# Antibody Fv variants against a START-like domain-containing protein

The target is a START-like domain-containing protein from Bacteroidota.

Target sequence: MSAYKKFTLEYGFKTTPRLLYTAISTPEGLSRWFADMVMTEEDDIFTFKWEDSEQKARLTRFKENEFVQFTWLDDERGERFIEMHIQNEPVSSEVALIITDHSEDIDLDFSQRIWDAQVKKLQRLFNA

Starting Fv, numbered sequentially along each chain: VH: QVQLVQSGAEVKKPGASVKVSCKAFGYTSTYHAMHWVRQAPGQGLEWVGWIFMLDDYARYAQKFQGRVTMTRDTSISTAYMELSRLRSDDTAVYYCARNKSMRTGSALAYWGQGTMVTVSS VL: DIQMTQSPSSVSASVGDRVTIACQASQSISDRLNWYQQRPGKAPQLLIYKASTLQSGVPSRFSGSGSGTDFTLTINSLQPEDFATYYCQQAKEYPLTFGGGTKLEIK

Modelled complex:
């Protein structure tokens, strides 16, 4: 039985799917909110750097303006990923960002607080 | 380099309170937990709790619930642990320790030098 | 609470020896086991997390193994600086709990 459990979080944005997709799918976009610095290798390996850590992921699945999935390379089974999915409301100019991540129960509160803080940075980019 | 520097040794009487500080150097992020762990003389390690540095969310071991308060001041990169209603079996070295990374909340990668708290009548 | 039992409580060994330290959890903790080294008069230092992953800067002579309830720390070719007390710690559920420690002494 896997020690990691999948969970989802939902956040609202007042922007377009295209602008949000750029923020969640490019090194430049991700470096504004998700990590301190983001670099790519071979078009599909993303290195995310924070002051005291570095993590690599493969962009394993994506669909333009809809979602990205980053699978962590340090996961021995290749099962642990994050997914960011854009759900559009065509008539209101609002979109939802649905984040899927994995955590053990002990780390769930910690993980959610990190996502809340990171997404708050992302929301500020669109609420100027 | 990540470095945690704690306040100096304290001698207290039973019934008093103590407040230990832990100042962080070598990083500016508040996206981490500061844990507190104590070690009575000649004994092993005991987890007291942790505080998330970005906000005031804290979790305490049940044994300390009601006697411990963890706080932080992000403007000076400092976490605090206050233990009240002290008794002689609270005599210990108190360590602050930071979690390893944003994805590893309960592996304690960086430790302060420890603060000896002696409770004697 | 999950109790962590370490064995042996102490071991005497010589520089160059191979030493194995055991840690047993009172219930399954999957791979959520960390190892710490504490030199006399010093704070603990993280050696291994997630049972087998070496912390940055830790020499490769240290290794960890196990899952579920039974875990092992192995030190190959002991060096003078390895004489210390070693603690395991479960990270599966609160409260975080540590083993009672294993003191590694020079023979």
């Amino acid at each position: 039985m896997s020690a990691y459990k999948k969970f989802t979080l939902e956040y609202g944005f007042k922007t377009t799917p295209r602008l949000l997709y750029t923020a969640i799918s490019t090194p430049e976009g991700l470096s504004r909110w998700f990590a301190d610095m983001v670099m790519t290798e071979e078009d599909d390996i993303f290195t995310f750097k924070w002051e005291d850590s570095e993590q690599k992921a493969r962009l394993t699945r994506f669909k333009e303006n809809e979602f990205v999935q980053f699978t962590w390379l340090d996961d021995e089974r290749g099962e642990r990923f994050i997914e960011m999915h854009i759900q559009n409301e065509p008539v209101s100019s609002e979109v939802a960002l649905i984040i899927t991540d994995h955590s053990e129960d002990i780390d769930l509160d910690f993980s959610q607080r990190i996502w809340d803080a990171q997404v708050k940075k992302l929301q500020r980019l669109f609420n100027a | 380099q990540v470095q945690l520097v704690q306040s100096g040794a304290e001698v207290k009487k039973p019934g008093a309170s103590v407040k230990v500080s832990c100042k962080a150097f070598g990083y500016t992020s508040t996206y981490h937990a500061m844990h507190w762990v104590r070690q009575a003389p000649g004994q092993g390690l005991e987890w007291v709790g942790w505080i998330f540095m970005l906000d005031d969310y804290a979790r305490y071991a049940q044994k300390f619930q009601g006697r411990v308060t963890m706080t932080r001041d992000t403007s000076i990169s400092t976490a605090y642990m206050e233990l009240s209603r002290l008794r002689s079996d609270d005599t210990a070295v108190y360590y602050c320790a930071r979690n390893k990374s944003m994805r590893t909340g309960s592996a304690l990668a960086y430790w302060g030098q420890g603060t000896m708290v002696t409770v004697s009548s | 609470d999950i109790q962590m039992t370490q064995s042996p409580s102490s071991v005497s060994a010589s520089v160059g020896d191979r030493v194995t330290i055991a840690c047993q959890a009172s219930q399954s903790i999957s791979d959520r086991l960390n190892w710490y080294q504490q030199r006399p008069g010093k704070a603990p230092q993280l050696l291994i997390y997630k049972a087998s992953t070496l912390q940055s800067g830790v020499p490769s002579r240290f290794s960890g193994s196990g899952s579920g309830t039974d875990f092992t720390l192995t030190i190959n070719s002991l060096q003078p600086e390895d004489f210390a007390t070693y603690y395991c710690q479960q990270a599966k559920e609160y409260p975080l709990t540590f083993g009672g420690g294993t003191k590694l002494e020079i023979k």

All structures and outcomes here are computed predictions, not laboratory measurements.

## Design 1: heavy-chain Asp55Arg

With heavy-chain Asp55Arg, predicted affinity for the target worsens. In the starting design, this CDR-H2 aspartate forms a salt bridge with target Arg113. The swap puts a positive charge there instead, so repulsion is a likely cause, although the variant cannot be placed reliably enough to read its contacts. The starting design remains the incumbent, the best so far and the base for the next swap.

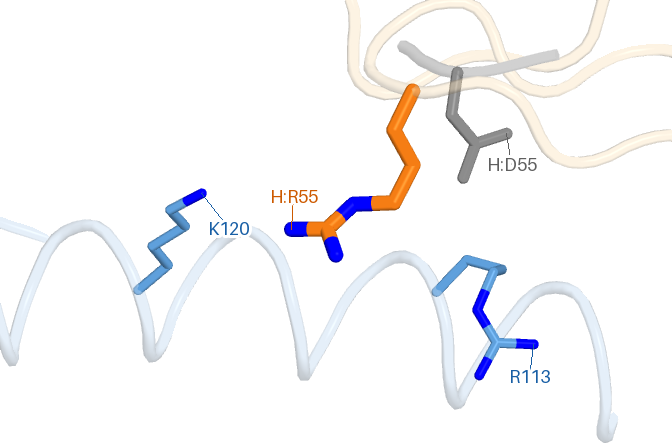
Heavy-chain Asp55Arg with target Arg113 and Lys120, showing the old side chain in gray, the new one in orange and target residues in blue. These views use one predicted model apiece and draw its polar contacts as dashes; the text follows the consensus of the predictions, so the two can differ.

## Design 2: heavy-chain Thr28Val

The predicted effect of heavy-chain Thr28Val is unfavorable for binding. This CDR-H1 threonine hydrogen-bonds to target Glu51 through both backbone and side chain. Valine has a similar shape but is nonpolar, and may be a poor neighbor for a carboxylate. The variant's modelled placement is too uncertain to confirm this, and threonine stays.

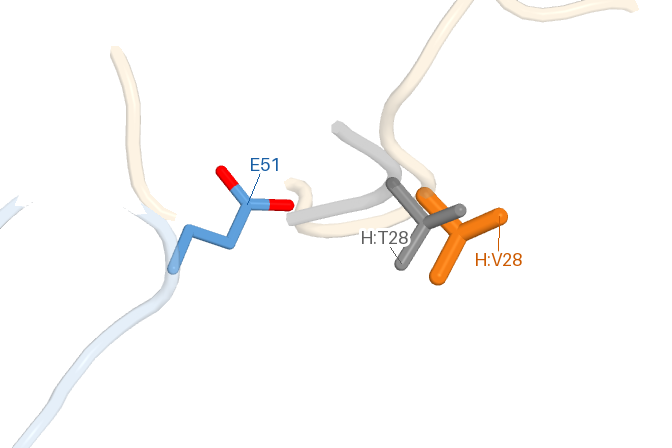
Heavy-chain Thr28Val beside target Glu51.

## Design 3: heavy-chain Gly105Ser

Modelled binding to the target under heavy-chain Gly105Ser is improved. The CDR-H3 glycine only grazes Asp107 and Phe110 in a helical stretch of the target. Serine hydrogen-bonds to Asp107 and packs against Phe110, probably using space that glycine leaves empty.

Elsewhere, heavy-chain Val2, Tyr27 and Asp55 gain packing against target Asp52, Glu51 and Arg113, respectively, while heavy-chain Ala33 and Asn99 lose theirs against Phe110. This design becomes the incumbent.

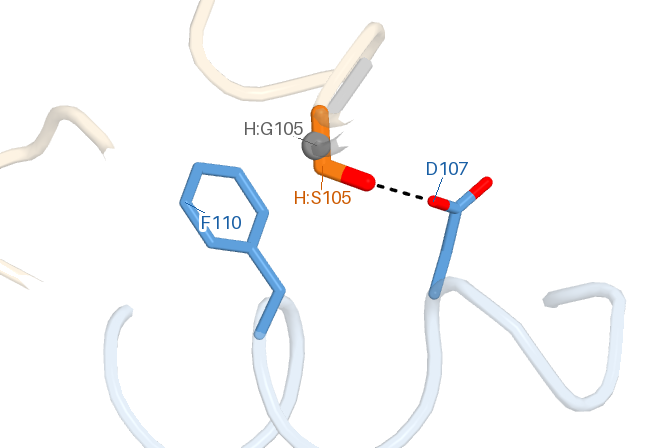
Heavy-chain Gly105Ser with target Asp107 and Phe110.

## Design 4: heavy-chain His32Asn

Predicted affinity for the heavy-chain His32Asn design is essentially unaltered. The CDR-H1 histidine lies at the fringe of target Asp52 and Phe110, and the smaller asparagine only brushes Phe110, so there seems little to lose here. Light-chain Tyr94 also drops its hydrogen bond to the backbone of target Ile106. The swap is not kept.

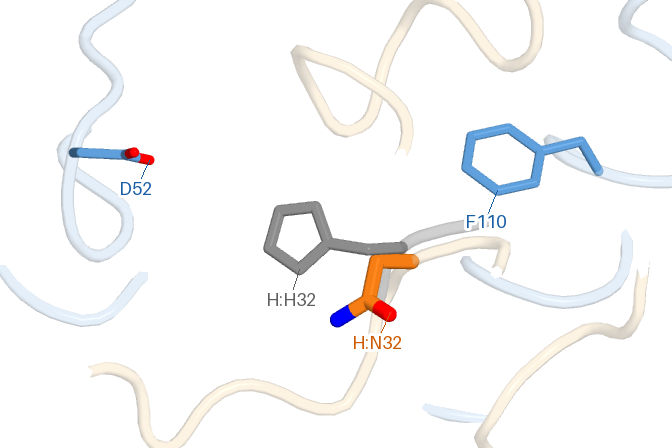
Heavy-chain His32Asn near target Asp52 and Phe110.

## Design 5: light-chain Arg32Tyr

Where light-chain Arg32Tyr is made, the binder's computed affinity is preserved. The CDR-L1 arginine meets target Tyr4 with a hydrogen bond and Glu104 with a salt bridge, packing against both. Tyrosine keeps the Glu104 packing and hydrogen-bonds to the backbone of target Ala3.

Light-chain Lys50 takes up a salt bridge with Glu104, which may compensate, while heavy-chain Val2, Tyr27 and Asp55 lose their packing. The incumbent stands.

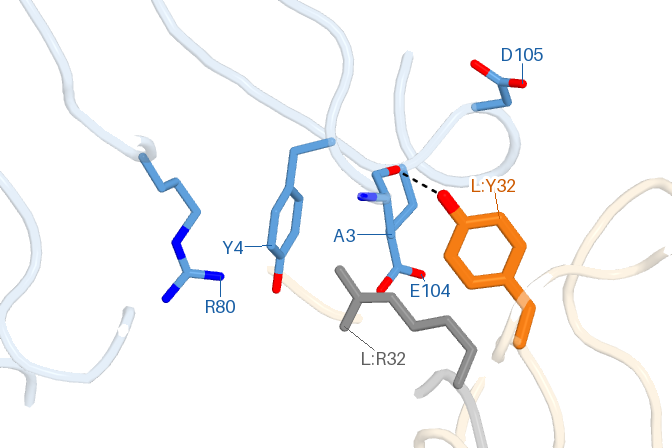
Light-chain Arg32Tyr among target residues including Ala3, Tyr4 and Glu104.

## Design 6: heavy-chain Thr28Asn

With heavy-chain Thr28Asn, predicted affinity for the target is maintained. Asparagine keeps the backbone hydrogen bond to target Glu51 but not the side-chain one, and the packing by heavy-chain Val2, Tyr27 and Asp55 disappears. Threonine's side-chain bond therefore looks dispensable. Since valine fares worse, polarity may matter more here than that particular bond. Threonine is retained.

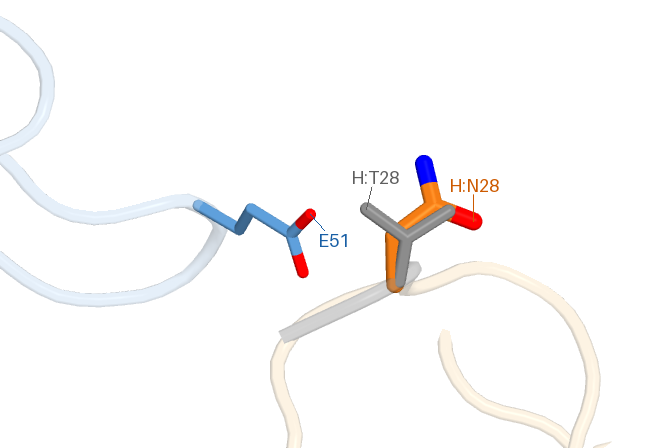
Heavy-chain Thr28Asn beside target Glu51.

## Design 7: heavy-chain Tyr57Phe

The computed effect of heavy-chain Tyr57Phe is neutral for binding. Removing this CDR-H2 hydroxyl removes a hydrogen bond to target Asp109, but the ring still rests against Asp109 and Arg113. The ring appears to be enough. Heavy-chain Val2 and Tyr27 lose their packing, and the incumbent is unchanged.

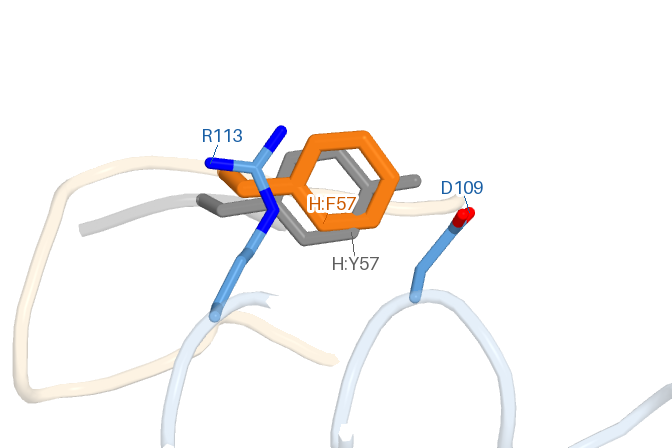
Heavy-chain Tyr57Phe with target Asp109 and Arg113.

## Design 8: heavy-chain Ser29Val

Predicted binding under heavy-chain Ser29Val is preserved. The CDR-H1 serine makes a backbone hydrogen bond to target Glu51, whereas valine has no persistent contact.

Heavy-chain Ala33 and Asn99 return to target Phe110. Meanwhile, heavy-chain Tyr27 leaves Glu51, heavy-chain Met102 leaves target Ile114, and light-chain Arg32 loses its hydrogen bond to target Tyr4. These shifts may roughly cancel. Serine stays.

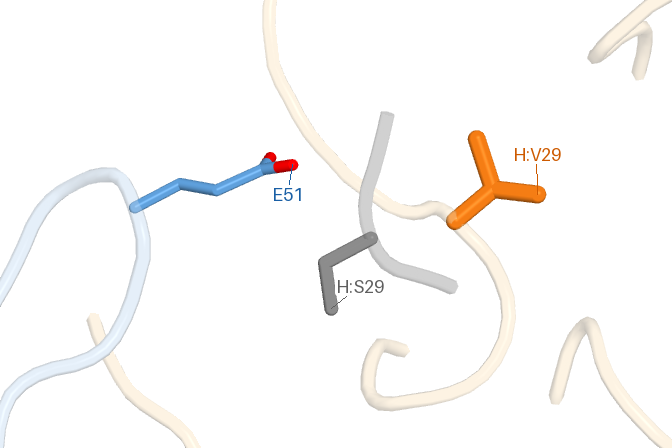
Heavy-chain Ser29Val near target Glu51.

## Design 9: light-chain Glu93Ser

Expected affinity for the light-chain Glu93Ser design is about the same as the incumbent's. Both residues at this CDR-L3 position merely skim target Ile106, and the glutamate has no charged partner on the target, which probably explains the tolerance. Heavy-chain Tyr27 loses its packing on target Glu51. The swap is not carried forward.

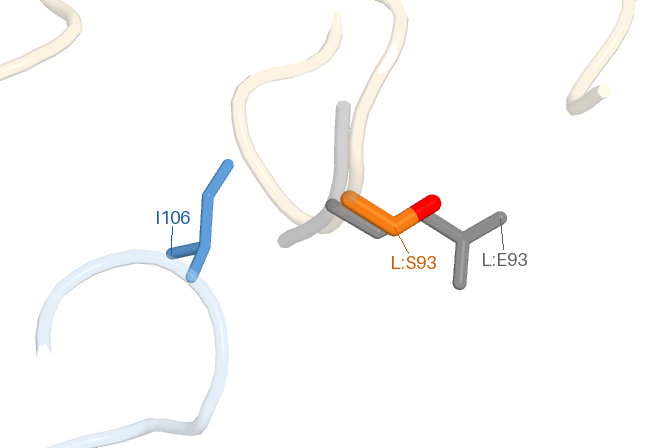
Light-chain Glu93Ser near target Ile106.

## Design 10: light-chain Lys50Phe

Where light-chain Lys50Phe is made, modelled affinity holds steady. The CDR-L2 lysine sits near target Arg80, another positive charge. Phenylalanine removes that pairing but finds no lasting contact of its own, and heavy-chain Val2 leaves target Asp52. Any repulsion from the lysine seems to cost little. The incumbent stands.

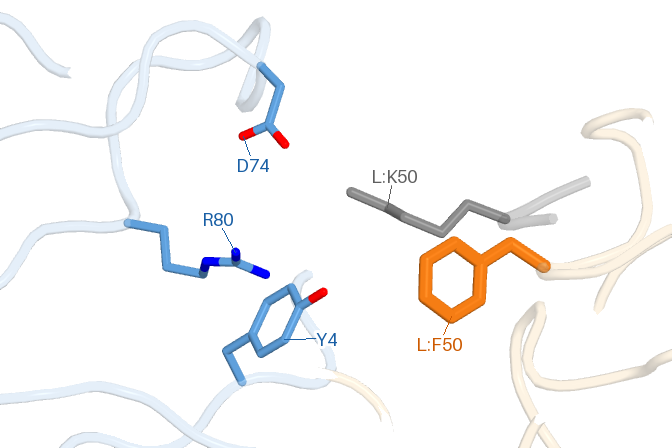
Light-chain Lys50Phe with target Tyr4, Asp74 and Arg80.

## Design 11: heavy-chain Lys100Leu

With heavy-chain Lys100Leu, computed affinity for the target is maintained. Although the position lies in CDR-H3, neither side chain consistently reaches the target, which may be why the charge is expendable. Light-chain Arg32 gains a salt bridge with target Asp107 and loses its hydrogen bond to target Tyr4, while heavy-chain Val2 and Tyr27 lose their packing. Lysine stays.

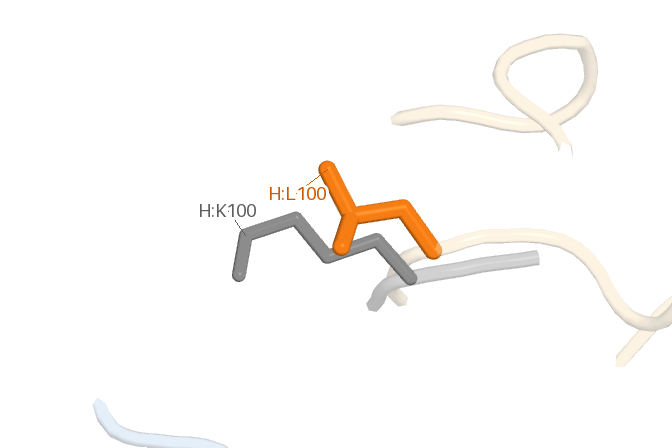
Heavy-chain Lys100Leu, with no target residue close enough to draw.

## Design 12: heavy-chain Arg103Gln

The predicted effect of heavy-chain Arg103Gln is favorable for binding. In the incumbent, this CDR-H3 arginine lies against target Gln55 and Trp72 and forms a salt bridge with target Asp101. Glutamine keeps the Gln55 packing and hydrogen-bonds to the target's strand residues Ser53 and Gln55. A shorter, neutral amide may suit this polar patch well enough to outweigh the lost salt bridge.

Heavy-chain Ala33 regains target Phe110, heavy-chain Val2 and Tyr27 lose their packing, and light-chain Lys50 is no longer close to target Arg80. The swap joins Gly105Ser in the new incumbent.

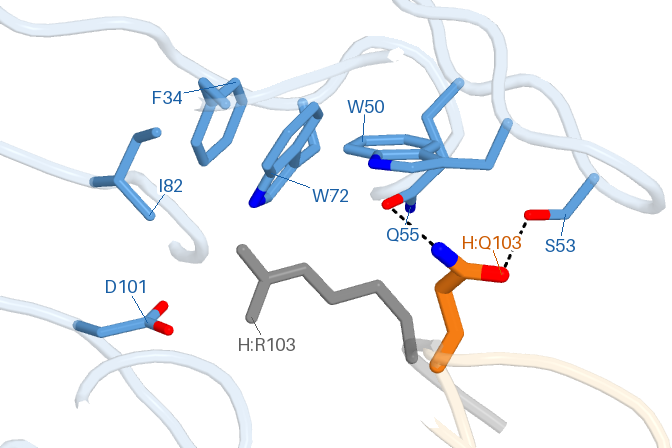
Heavy-chain Arg103Gln among target residues including Ser53, Gln55, Trp72 and Asp101.

## Design 13: light-chain Lys92Arg

Binding under light-chain Lys92Arg is predicted to be preserved. The CDR-L3 lysine makes only glancing contact with target Ala3, Glu104 and Ile106. Arginine forms a salt bridge with Glu104 but brings no clear benefit, perhaps because light-chain Arg32 already pairs with that carboxylate. The swap is not kept.

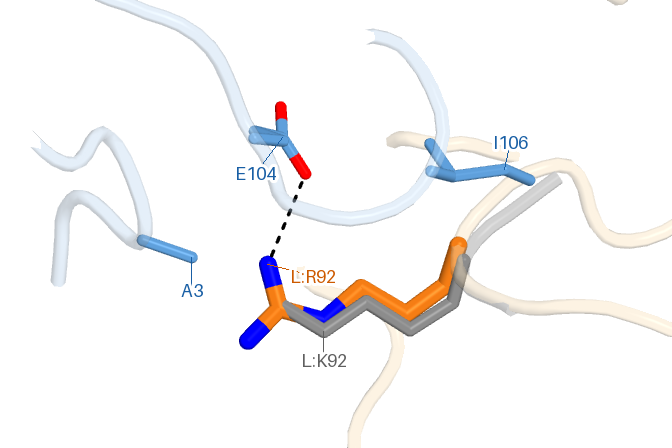
Light-chain Lys92Arg with target Ala3, Glu104 and Ile106.

## Design 14: heavy-chain Leu54Ala

Predicted affinity for the heavy-chain Leu54Ala design is improved. The CDR-H2 leucine packs against Ala117 on the target helix, while alanine hardly reaches it, and no other contact changes. The contacts do not explain the gain, though leucine may be too bulky to sit comfortably there. This design becomes the incumbent, keeping Gly105Ser and Arg103Gln.

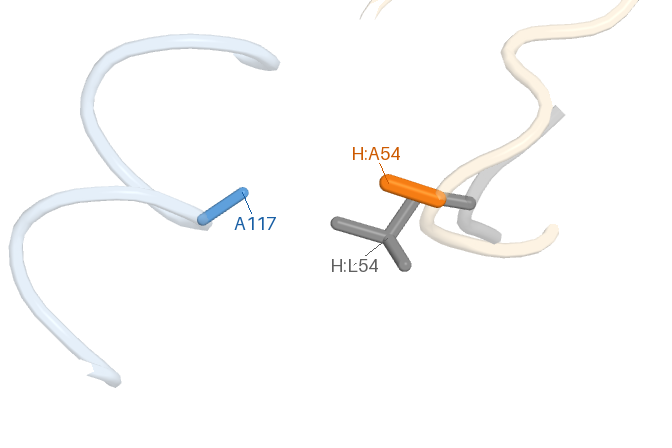
Heavy-chain Leu54Ala beside target Ala117.

## Design 15: heavy-chain Ser101Asn

Where heavy-chain Ser101Asn is made, expected affinity is preserved. The CDR-H3 serine lightly touches target Ser53 and Phe110. Asparagine adds an equally faint contact with target Asp52, but its amide finds no hydrogen-bond partner on the target. The incumbent keeps serine.

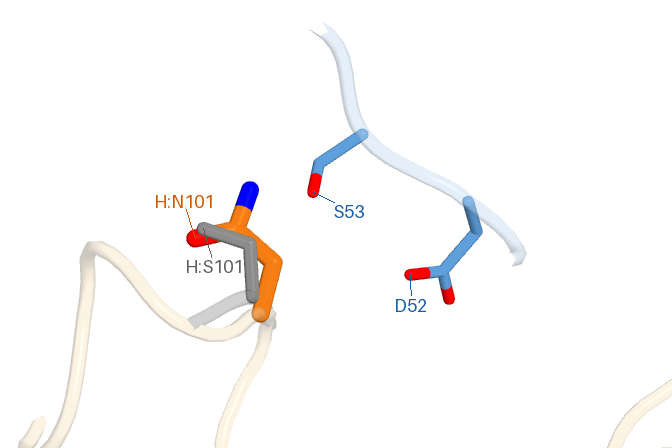
Heavy-chain Ser101Asn near target Asp52 and Ser53.

## Design 16: heavy-chain Met102Pro

With heavy-chain Met102Pro, predicted affinity for the target worsens. Both residues pack from CDR-H3 against target Trp50 and Ile114, so the visible differences lie elsewhere. Heavy-chain Thr28 and Ser29 lose their hydrogen bonds to target Glu51, which instead meets heavy-chain Val2 and Tyr27, and heavy-chain Phe52 gains packing on target Ala117.

Proline's constrained backbone may reshape the loop and shift how the antibody sits, with the new packing a poor substitute for the lost bonds. Methionine stays.

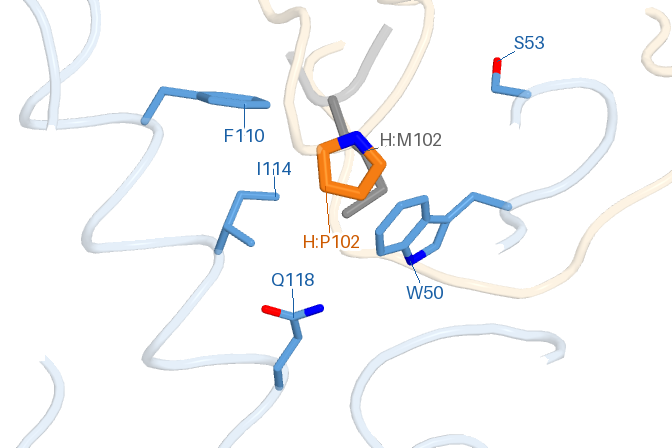
Heavy-chain Met102Pro among target residues including Trp50, Phe110 and Ile114.

## Design 17: heavy-chain Ser105Met

The modelled effect of heavy-chain Ser105Met is neutral for binding. Methionine gives up the hydrogen bond to target Asp107 but keeps the packing on Phe110, suggesting that this packing may be what glycine lacks.

Compensation is also possible. Light-chain Arg32 forms a salt bridge with Asp107, heavy-chain Trp50 packs against target Asp109, and heavy-chain Gln103 recovers a hydrogen bond to target Ser53, although heavy-chain Phe52 leaves Phe110. Serine is retained.

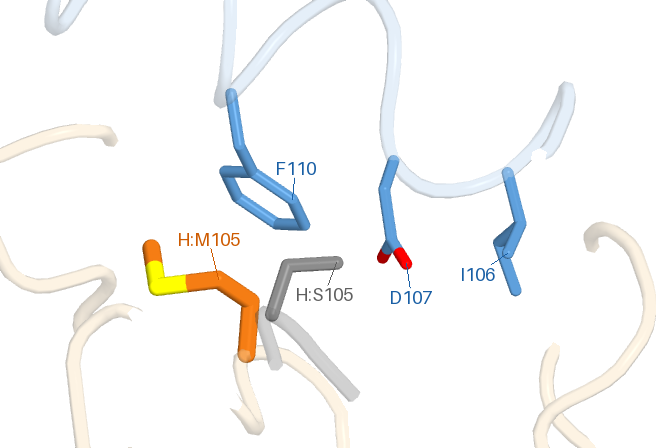
Heavy-chain Ser105Met with target Ile106, Asp107 and Phe110.

## Heavy-chain Leu54Ala/Arg103Gln/Gly105Ser

The best design overall carries heavy-chain Leu54Ala/Arg103Gln/Gly105Ser with an unchanged light chain. It is predicted to bind far better than the starting design, and its interface is modelled with confidence.

Final sequence: VH: QVQLVQSGAEVKKPGASVKVSCKAFGYTSTYHAMHWVRQAPGQGLEWVGWIFMADDYARYAQKFQGRVTMTRDTSISTAYMELSRLRSDDTAVYYCARNKSMQTSSALAYWGQGTMVTVSS VL: DIQMTQSPSSVSASVGDRVTIACQASQSISDRLNWYQQRPGKAPQLLIYKASTLQSGVPSRFSGSGSGTDFTLTINSLQPEDFATYYCQQAKEYPLTFGGGTKLEIK

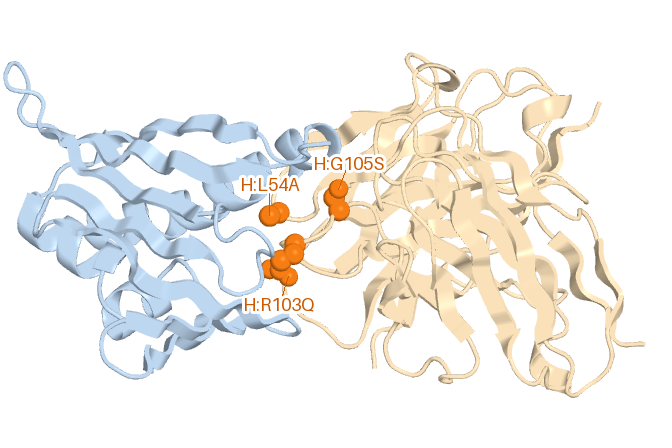
The whole final complex, with the target in pale blue, the binder in pale orange and the side chains that differ from the start as orange spheres.

## What this target wants from a binder

The predictions favor an interface carried mainly by the heavy chain, with nonpolar packing along the target's helical face. Heavy-chain Ala33, Trp50, Phe52, Asn99 and Ser105 surround target Phe110. Heavy-chain Met102 spans target Trp50 and Ile114, and heavy-chain Tyr31 covers target Ala117 and Gln118.

Complementary charges border this patch. Heavy-chain Asp55, Arg59 and Arg98 pair with target Arg113, Asp109 and Asp52, respectively, and CDR-H1 hydrogen-bonds to target Glu51. Light-chain Arg32 and Tyr94 engage target Glu104 and Ile106. Many of these positions are never varied, so their roles rest on modelled contacts alone.

On the heavy chain, the predictions favor a small residue at 54, a neutral amide at 103, and a side chain at 105 that reaches target Phe110, with serine and methionine about equal. They also support keeping an acid at 55, a polar residue at 28 and an aromatic ring at 57.

The swaps to avoid, by these predictions, are charge reversal at heavy-chain 55, valine at 28 and proline at 102. The light-chain swaps and those at the marginal heavy-chain positions 32, 100 and 101 leave expected affinity about the same, even when they add a salt bridge.